Interviewer: The target is a rhodanese-like domain protein from Methylococcaceae: MSKWLRAAILALTLPAAPVLGGELIGITPDELETLKVQGVPVVDVRTPEEWRKTGLIEGSKPLTFFDSKGAYDAADWLRRFKAIAPDVARPVVLVCRSGNRTAMVGKMLTQELGYERVYHLEKGLQVWSAEGHKLSPCGNC

The starting binder is a nanobody: QLQLVESGGGLVQAGGSMRLSCAASRNIVNDIVGWHRQAPGKQRELVAKIFGGSTDYADSVKGRFTISRDNTKNTVYLQMNSLKVEDTAVYYCAARNLLSGPTYWGQGTQVTVSS

Structure prediction before any mutation:
């Protein structure tokens, strides 16, 4: 079955009040580099301690979702996220250490909040670094 | 565990207004909270939902109903204006954690709109 048949099925599944979001798309480090060069915002959802330890992808926006105890405030995070990515139809990339946190946050954005083009670094910054991609120090973490 | 208790239902004349409340047993800042209704002989349907500052409404109530929340009281409201006889139903509050987990339901409150 082609990817176009799935899109048609999704259009038929929400009869009362459809929320037309996309699917979360896992990407590789090389694909992230391409999107970043095209001006797609990259949001790092890790903690400040993690940013201080490893640095961040240059130009990425730090915005912690889960604190060090795993607690979160999704409404507050979303308000701040909308300042970075206000248009649900435009692409955005999420990163974390392993891809697990961004899988959850990206699913939230696409399935509940109508974001159409959400990408995440599927295997996280640990693979980004292992494959020789650069991280920039966090000056003010 | 989350317990939800609806209140505010009753009998109202067509064209009237009513406000329903849904009190939660814990904070619901990370939950999608919705009002559903079930009319006699019909399936339960979503009426309105809220998460953070985002709201969504069924077409049949858009412009007449307003969902809102007060996080300091762990309470979600449904303001129902310009009520019609077809709005007669048992109204249920439902909440689901945005990331995962089950949906919790209240026991419902009856709304009866008389002509």
């Amino acid at each position: 079955m082609s990817k176009w048949l799935r899109a048609a099925i999704l259009a038929l599944t929400l009869p009362a009040a459809p929320v037309l979001g996309g699917e979360l798309i896992g990407i590789t480090p090389d694909e992230l580099e391409t999107l970043k060069v095209q001006g797609v915002p990259v949001v790092d959802v890790r903690t400040p301690e993690e940013w201080r330890k490893t640095g961040l992808i240059e130009g990425s926006k730090p915005l912690t979702f889960f604190d060090s105890k795993g607690a979160y405030d999704a409404a507050d995070w979303l308000r701040r996220f909308k300042a970075i990515a206000p248009d649900v139809a435009r692409p955005v990339v999420l990163v974390c250490r392993s891809g697990n946190r961004t899988a959850m946050v990206g699913k939230m954005l696409t399935q509940e909040l109508g974001y159409e083009r959400v990408y995440h670094l599927e295997k996280g910054l640990q693979v980004w670094s292992a494959e020789g991609h650069k991280l920039s120090p966090c000056g003010n973490c | 565990q989350l317990q939800l208790v609806e209140s505010g239902g009753g009998l109202v004349q067509a064209g009237g207004s009513m406000r329903l409340s849904c009190a939660a047993s814990r904070n619901i800042v990370n939950d999608i909270v919705g009002w559903h209704r079930q009319a006699p002989g019909k399936q339960r349907e979503l009426v309105a939902k809220i998460f953070g500052g985002s709201t969504d409404y069924a077409d049949s109530v858009k412009g007449r109903f307003t969902i809102s929340r007060d996080n300091t009281k762990n309470t979600v409201y449904l303001q129902m204006n310009s009520l019609k006889v077809e709005d007669t139903a048992v109204y249920y509050c439902a909440a689901r954690n945005l990331l995962s987990g089950p949906t919790y339901w209240g026991q419902g409150t009856q709304v009866t709109v008389s002509s």

Where do they meet?

Designer: The binder's CDR loops cover a largely hydrophobic patch, with target Phe65, Phe66 and Tyr72 in loops, and Ala74, Ala75, Met108 and the acidic Glu112 in helices. Numbering runs sequentially along each chain, not by an antibody scheme. Every structure and effect described here is computed by a predictive model, not measured.

Interviewer: In CDR1, binder Asn30 rests against target Tyr72 and hydrogen-bonds to the backbone of Tyr72 and Ala74. Is it true, as my colleague expects, that the N30V mutant binds more poorly?

Designer: Yes, the prediction agrees. The mutant has no reliable pose, probably because valine's side chain cannot make those hydrogen bonds.

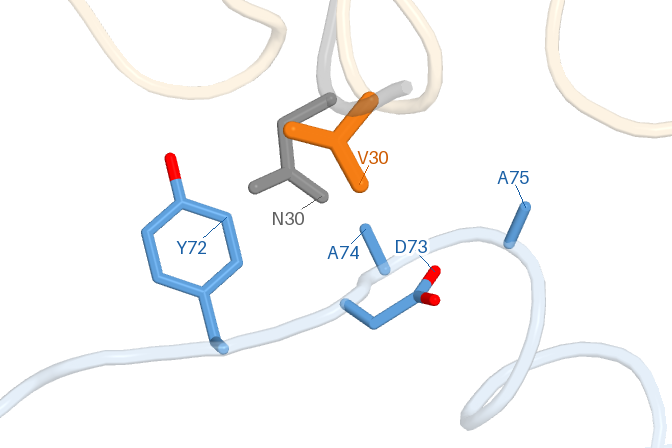
N30V is overlaid on the parent's pose, with the old side chain gray, the new one orange and target Tyr72 to Ala75 blue. Dashes in these pictures mark polar contacts in a single prediction; a bond that most other predictions lack is treated as absent in the text.

Interviewer: Does replacing the same asparagine with a large aromatic, N30W, help or hurt?

Designer: It hurts predicted binding, and the binder's placement is uncertain. Extra surface apparently cannot stand in for a small amide fitted to the target backbone.

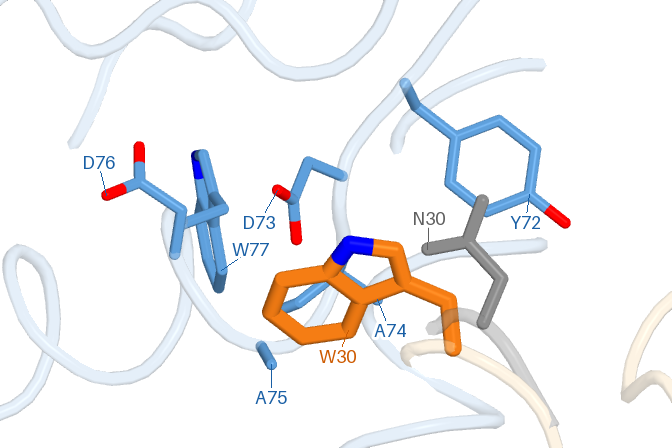
N30W is overlaid on the parent's pose beside target Tyr72 to Trp77.

Interviewer: Binder Val29 in CDR1 has no steady contact, while Arg96 in CDR3 forms a salt bridge with target Glu112. Does V29I+R96L reduce affinity?

Designer: Yes, it reduces predicted affinity, and no clear pose emerges. Losing the charge opposite Glu112 is a plausible cause, but this mutant alone cannot separate the substitutions.

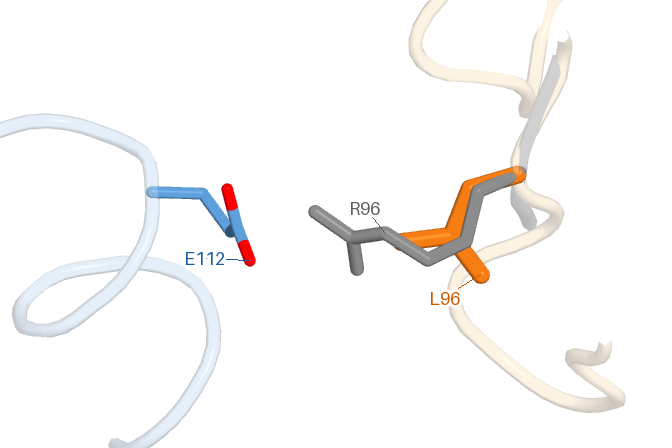
R96L is overlaid on the parent's pose near target Glu112.

Interviewer: At those same positions, does V29I+R96K make the binder stickier?

Designer: Yes, it is modelled as stickier, and becomes the parent sequence for what follows. The pose shifts, binder Ile29 grazes target Asp73, and Lys96 keeps the salt bridge. This mutant differs from the previous one only at position 96, so lysine is favored over leucine, probably for its charge. The contacts leave the gain over the start unexplained.

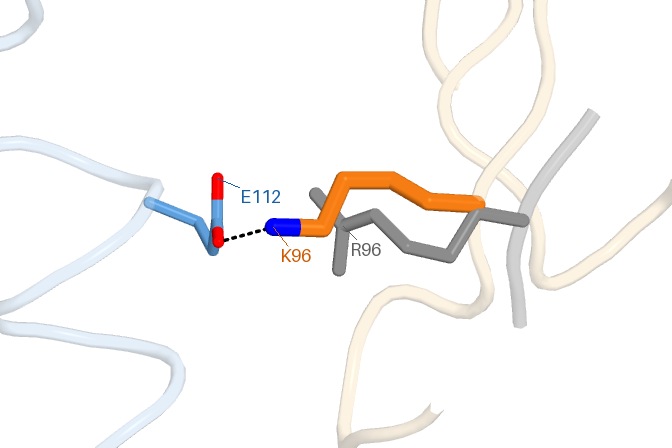
R96K is shown with target Glu112.

Interviewer: Binder Leu99 in CDR3 lies against target Phe65, Phe66, Tyr72 and Met108. Is binding lost with L99F?

Designer: No, a gain is predicted, and L99F joins the parent sequence. Phe99 meets the same aromatic residues plus target Met104, and a ring may fill that cluster better. The pose also shifts: binder Lys49 takes over the Glu112 salt bridge from Lys96, binder Leu98 leaves Glu112, and binder Phe51 trades target Ala75 for Met108 and Glu112. Some of the benefit may come from this rearrangement.

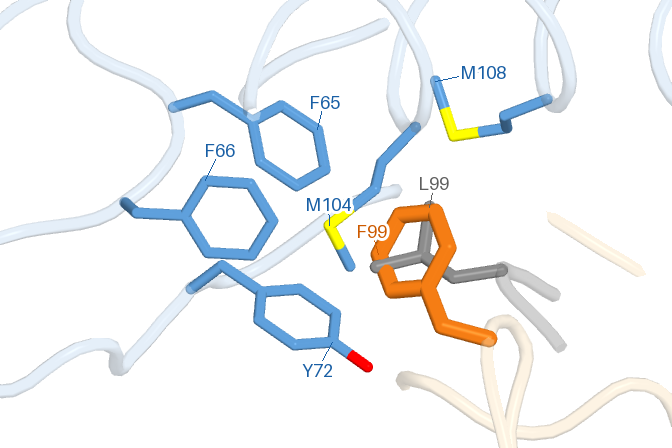
L99F is shown among target Phe65, Phe66, Tyr72, Met104 and Met108.

Interviewer: Binder Asn30 still bonds to the target backbone at Tyr72 and Ala74. In deciding what to keep, should we expect N30I to bind worse than the parent sequence?

Designer: Yes, far worse in the prediction, with no dependable pose. Isoleucine would likely leave those backbone groups covered but without hydrogen-bond partners.

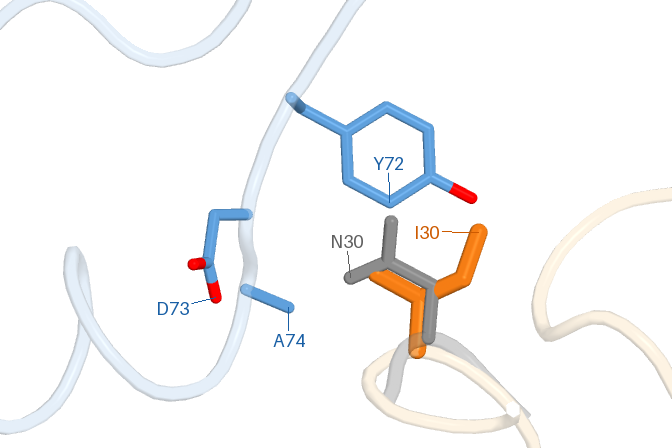
N30I is overlaid on the parent's pose beside target Tyr72, Asp73 and Ala74.

Interviewer: Binder Ala58 in CDR2 makes no lasting target contact. My colleague thinks A58F binds more poorly. Is that so?

Designer: No, computed binding is comparable. The phenylalanine finds no steady partner either, and the parent sequence keeps alanine.

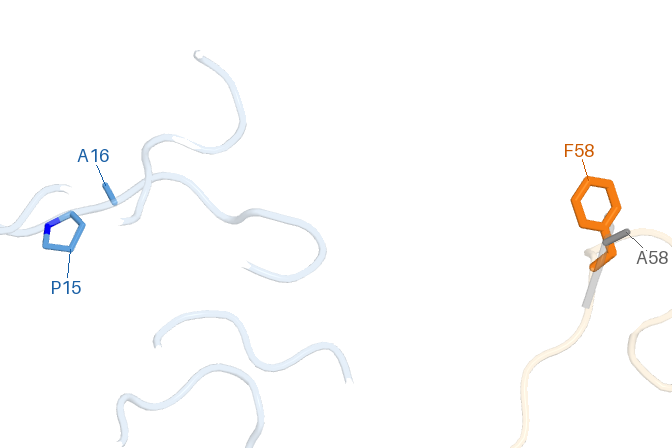
A58F is shown with target Pro15 and Ala16.

Interviewer: On the current parent sequence, does N30V, removing the amide that holds the target backbone, help or hurt?

Designer: It hurts badly in the model, leaving no trustworthy pose. The gains elsewhere apparently cannot make up for the missing hydrogen bonds.

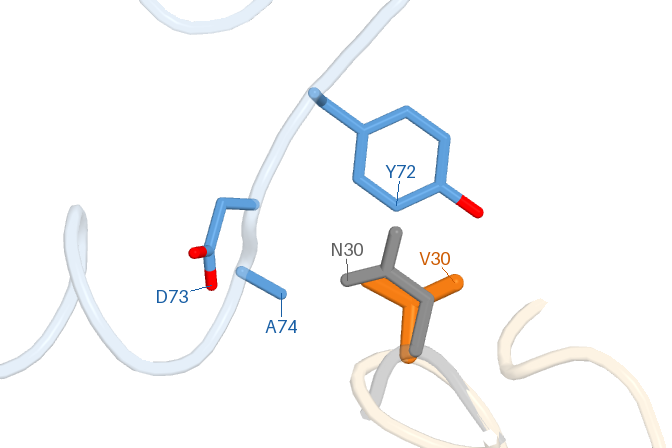
N30V is overlaid on the parent's pose near target Tyr72, Asp73 and Ala74.

Interviewer: Binder Ile29 only brushes target Asp73. Does the reversal, I29V, reduce affinity?

Designer: No, predicted affinity stays about as it is. Valine lightly touches target Asp73 and Ala75, and binder Asn97 loses its hydrogen bond to target Tyr72 without evident cost. Isoleucine seems to add little in this background, though it stays in the parent sequence.

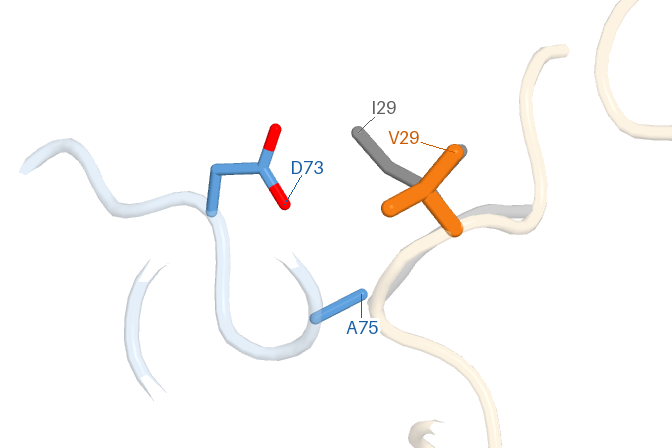
I29V is shown with target Asp73 and Ala75.

Interviewer: Binder Phe51 in CDR2 spreads across target Ala74, Leu78, Met108, Glu112 and Leu113. Does F51I make the binder stickier?

Designer: No, it is predicted to be about equally sticky, so Phe51 stays. Isoleucine reaches only Glu112 and Leu113. However, binder Lys49 gains a hydrogen bond to the Glu112 backbone, and binder Ser54 bonds to target Lys82, which may offset the lost packing.

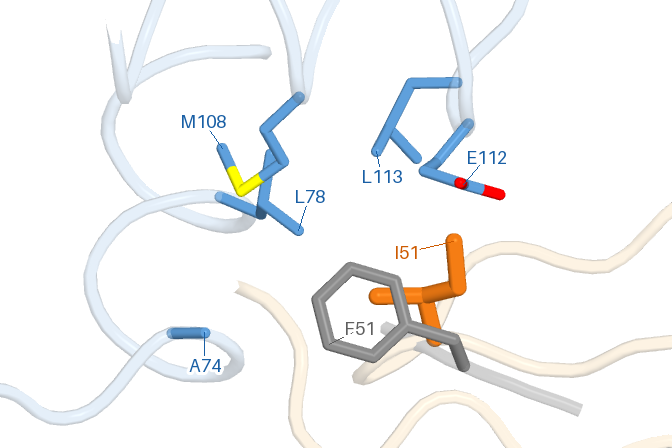
F51I is shown with target Ala74, Leu78, Met108, Glu112 and Leu113.

Interviewer: Binder Phe99 nestles among target Phe65, Phe66, Tyr72 and Met104. Is binding lost with F99E?

Designer: Yes, computed binding declines sharply, and the binder cannot be placed with confidence. Burying a carboxylate among hydrophobic side chains probably strips away its water without offering a compensating charge.

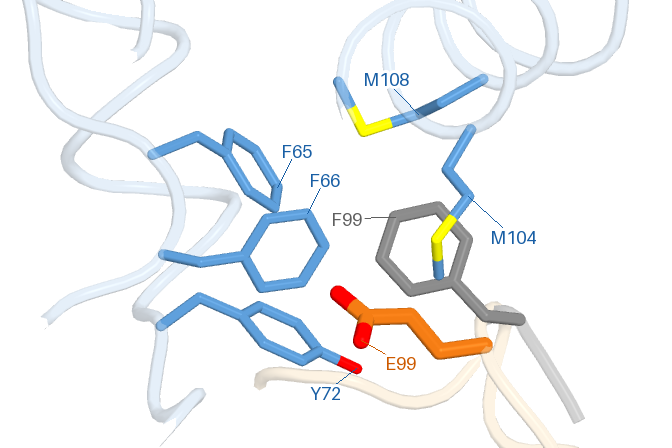
F99E is overlaid on the parent's pose among target Phe65, Phe66, Tyr72, Met104 and Met108.

Interviewer: Back at binder Ala58, which has no steady partner, should A58Y bind worse than the parent sequence?

Designer: No, it is expected to bind about the same, and is not carried forward. Like phenylalanine, tyrosine makes no stable contact, suggesting that this position lies outside the working interface.

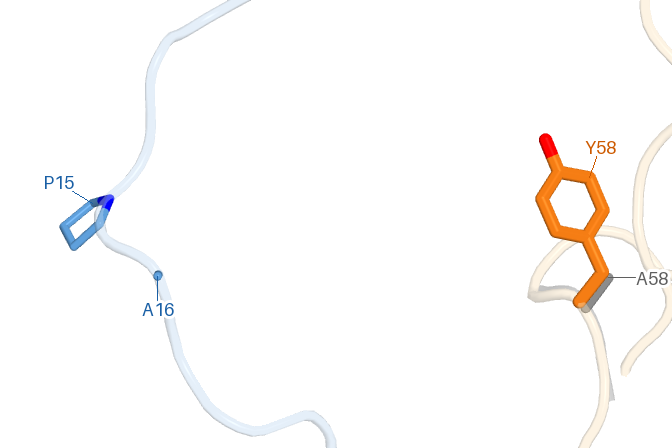
A58Y is shown with target Pro15 and Ala16.

Interviewer: Besides its backbone bonds, binder Asn30 leans on target Tyr72, and N30F puts a ring there. Does it bind more poorly, as my colleague suspects?

Designer: Yes, far more poorly by prediction, with no settled pose. As with valine, isoleucine and tryptophan, hydrophobic surface seems unable to replace the amide's hydrogen bonding.

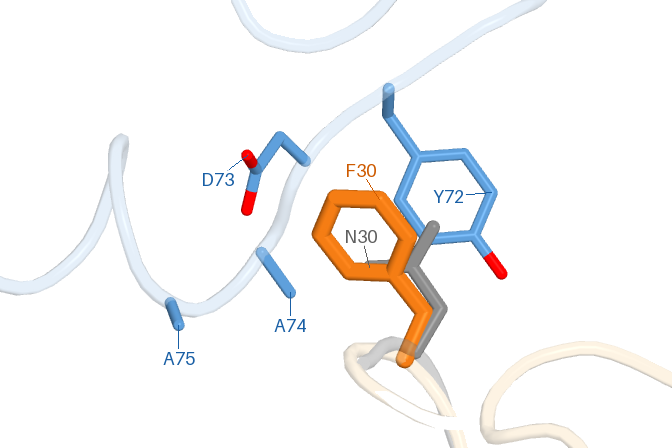
N30F is overlaid on the parent's pose beside target Tyr72 to Ala75.

Interviewer: Binder Ile32 in CDR1 presses against target Glu112, and Lys49 in CDR2 pairs with its charge. Does I32H+K49N help or hurt?

Designer: It hurts predicted binding greatly. His32 touches target Trp4 and Glu112 and hydrogen-bonds to the latter, while Asn49 just skims Trp4. In the shifted pose, binder Leu98 reaches Glu112, but Phe51 loses target Met108 and Leu113. The lost salt bridge and packing may outweigh the new contacts, though neither substitution can be blamed alone.

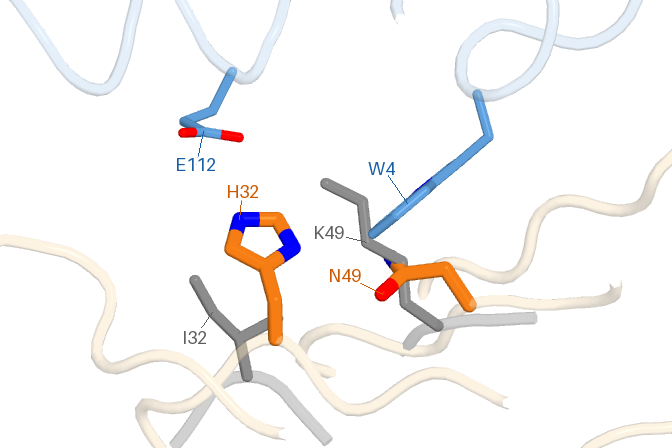
I32H+K49N is shown with target Trp4 and Glu112.

Interviewer: F99G removes the binder ring that sits against the target's aromatic cluster and Met104. Does it reduce affinity?

Designer: Yes, modelled affinity falls. Glycine scarcely reaches Met104, the pose shifts, and binder Asn97 loses its bond to target Tyr72. Binder Leu98 moves onto target Phe65, Tyr72 and Met104. That partial replacement, with no charge to bury, may explain why glycine costs less than glutamate.

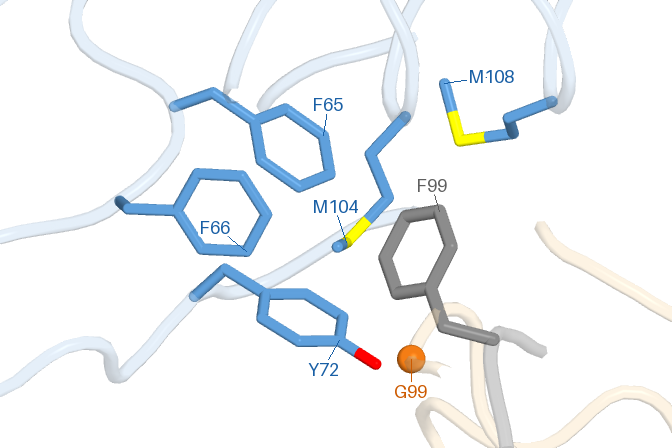
F99G is shown with target Phe65, Phe66, Tyr72, Met104 and Met108.

Interviewer: In the parent sequence, Leu98 in CDR3 rests on target Met108. Does L98V make the binder stickier?

Designer: Yes, it is predicted to be stickier, and L98V is kept. Valine retains the Met108 contact, and binder Ile29 now sits more firmly against target Asp73. A shorter side chain may let the loops settle closer, though the contacts do not establish that.

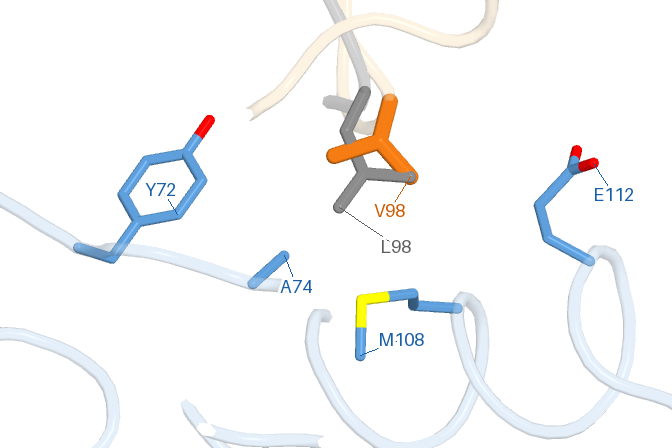
L98V is shown with target Tyr72, Ala74, Met108 and Glu112.

Interviewer: Which design is best overall?

Designer: V29I+R96K+L98V+L99F is predicted to bind far better than the start, with moderate confidence in its interface. Its sequence is: QLQLVESGGGLVQAGGSMRLSCAASRNIINDIVGWHRQAPGKQRELVAKIFGGSTDYADSVKGRFTISRDNTKNTVYLQMNSLKVEDTAVYYCAAKNVFSGPTYWGQGTQVTVSS

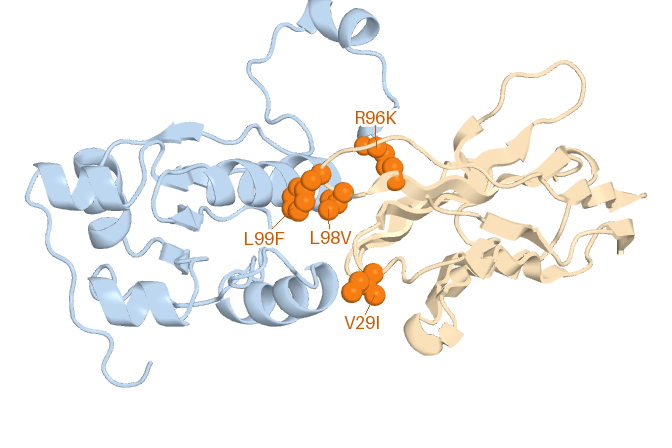
The final complex shows the target in pale blue and the binder in pale orange, with side chains that differ from the start as orange spheres.

Interviewer: What does this target want from a binder?

Designer: The predictions favor a small polar anchor alongside a large aromatic one. Binder Asn30 supplies hydrogen bonds to the target backbone at Tyr72 and Ala74, while Phe99 fills the patch formed by target Phe65, Phe66, Tyr72, Met104 and Met108. Next door at binder position 98, compact valine is preferred to leucine.

Around target Glu112, the favored design keeps binder Ile32 for packing and Lys49 for a salt bridge, although their contributions are not separated. Lysine is preferred to leucine at binder position 96, at least in the earlier background. Binder Asp56 also pairs with target Lys3, and binder Asn97 bonds to target Tyr72, but neither is tested by substitution.

There is latitude at binder position 29 for valine or isoleucine, and at 51 for phenylalanine or isoleucine, while aromatics at 58 add nothing evident. The predictions argue against hydrophobic replacements for Asn30, an acidic or missing side chain at 99, and exchanging Ile32 and Lys49 together for histidine and asparagine.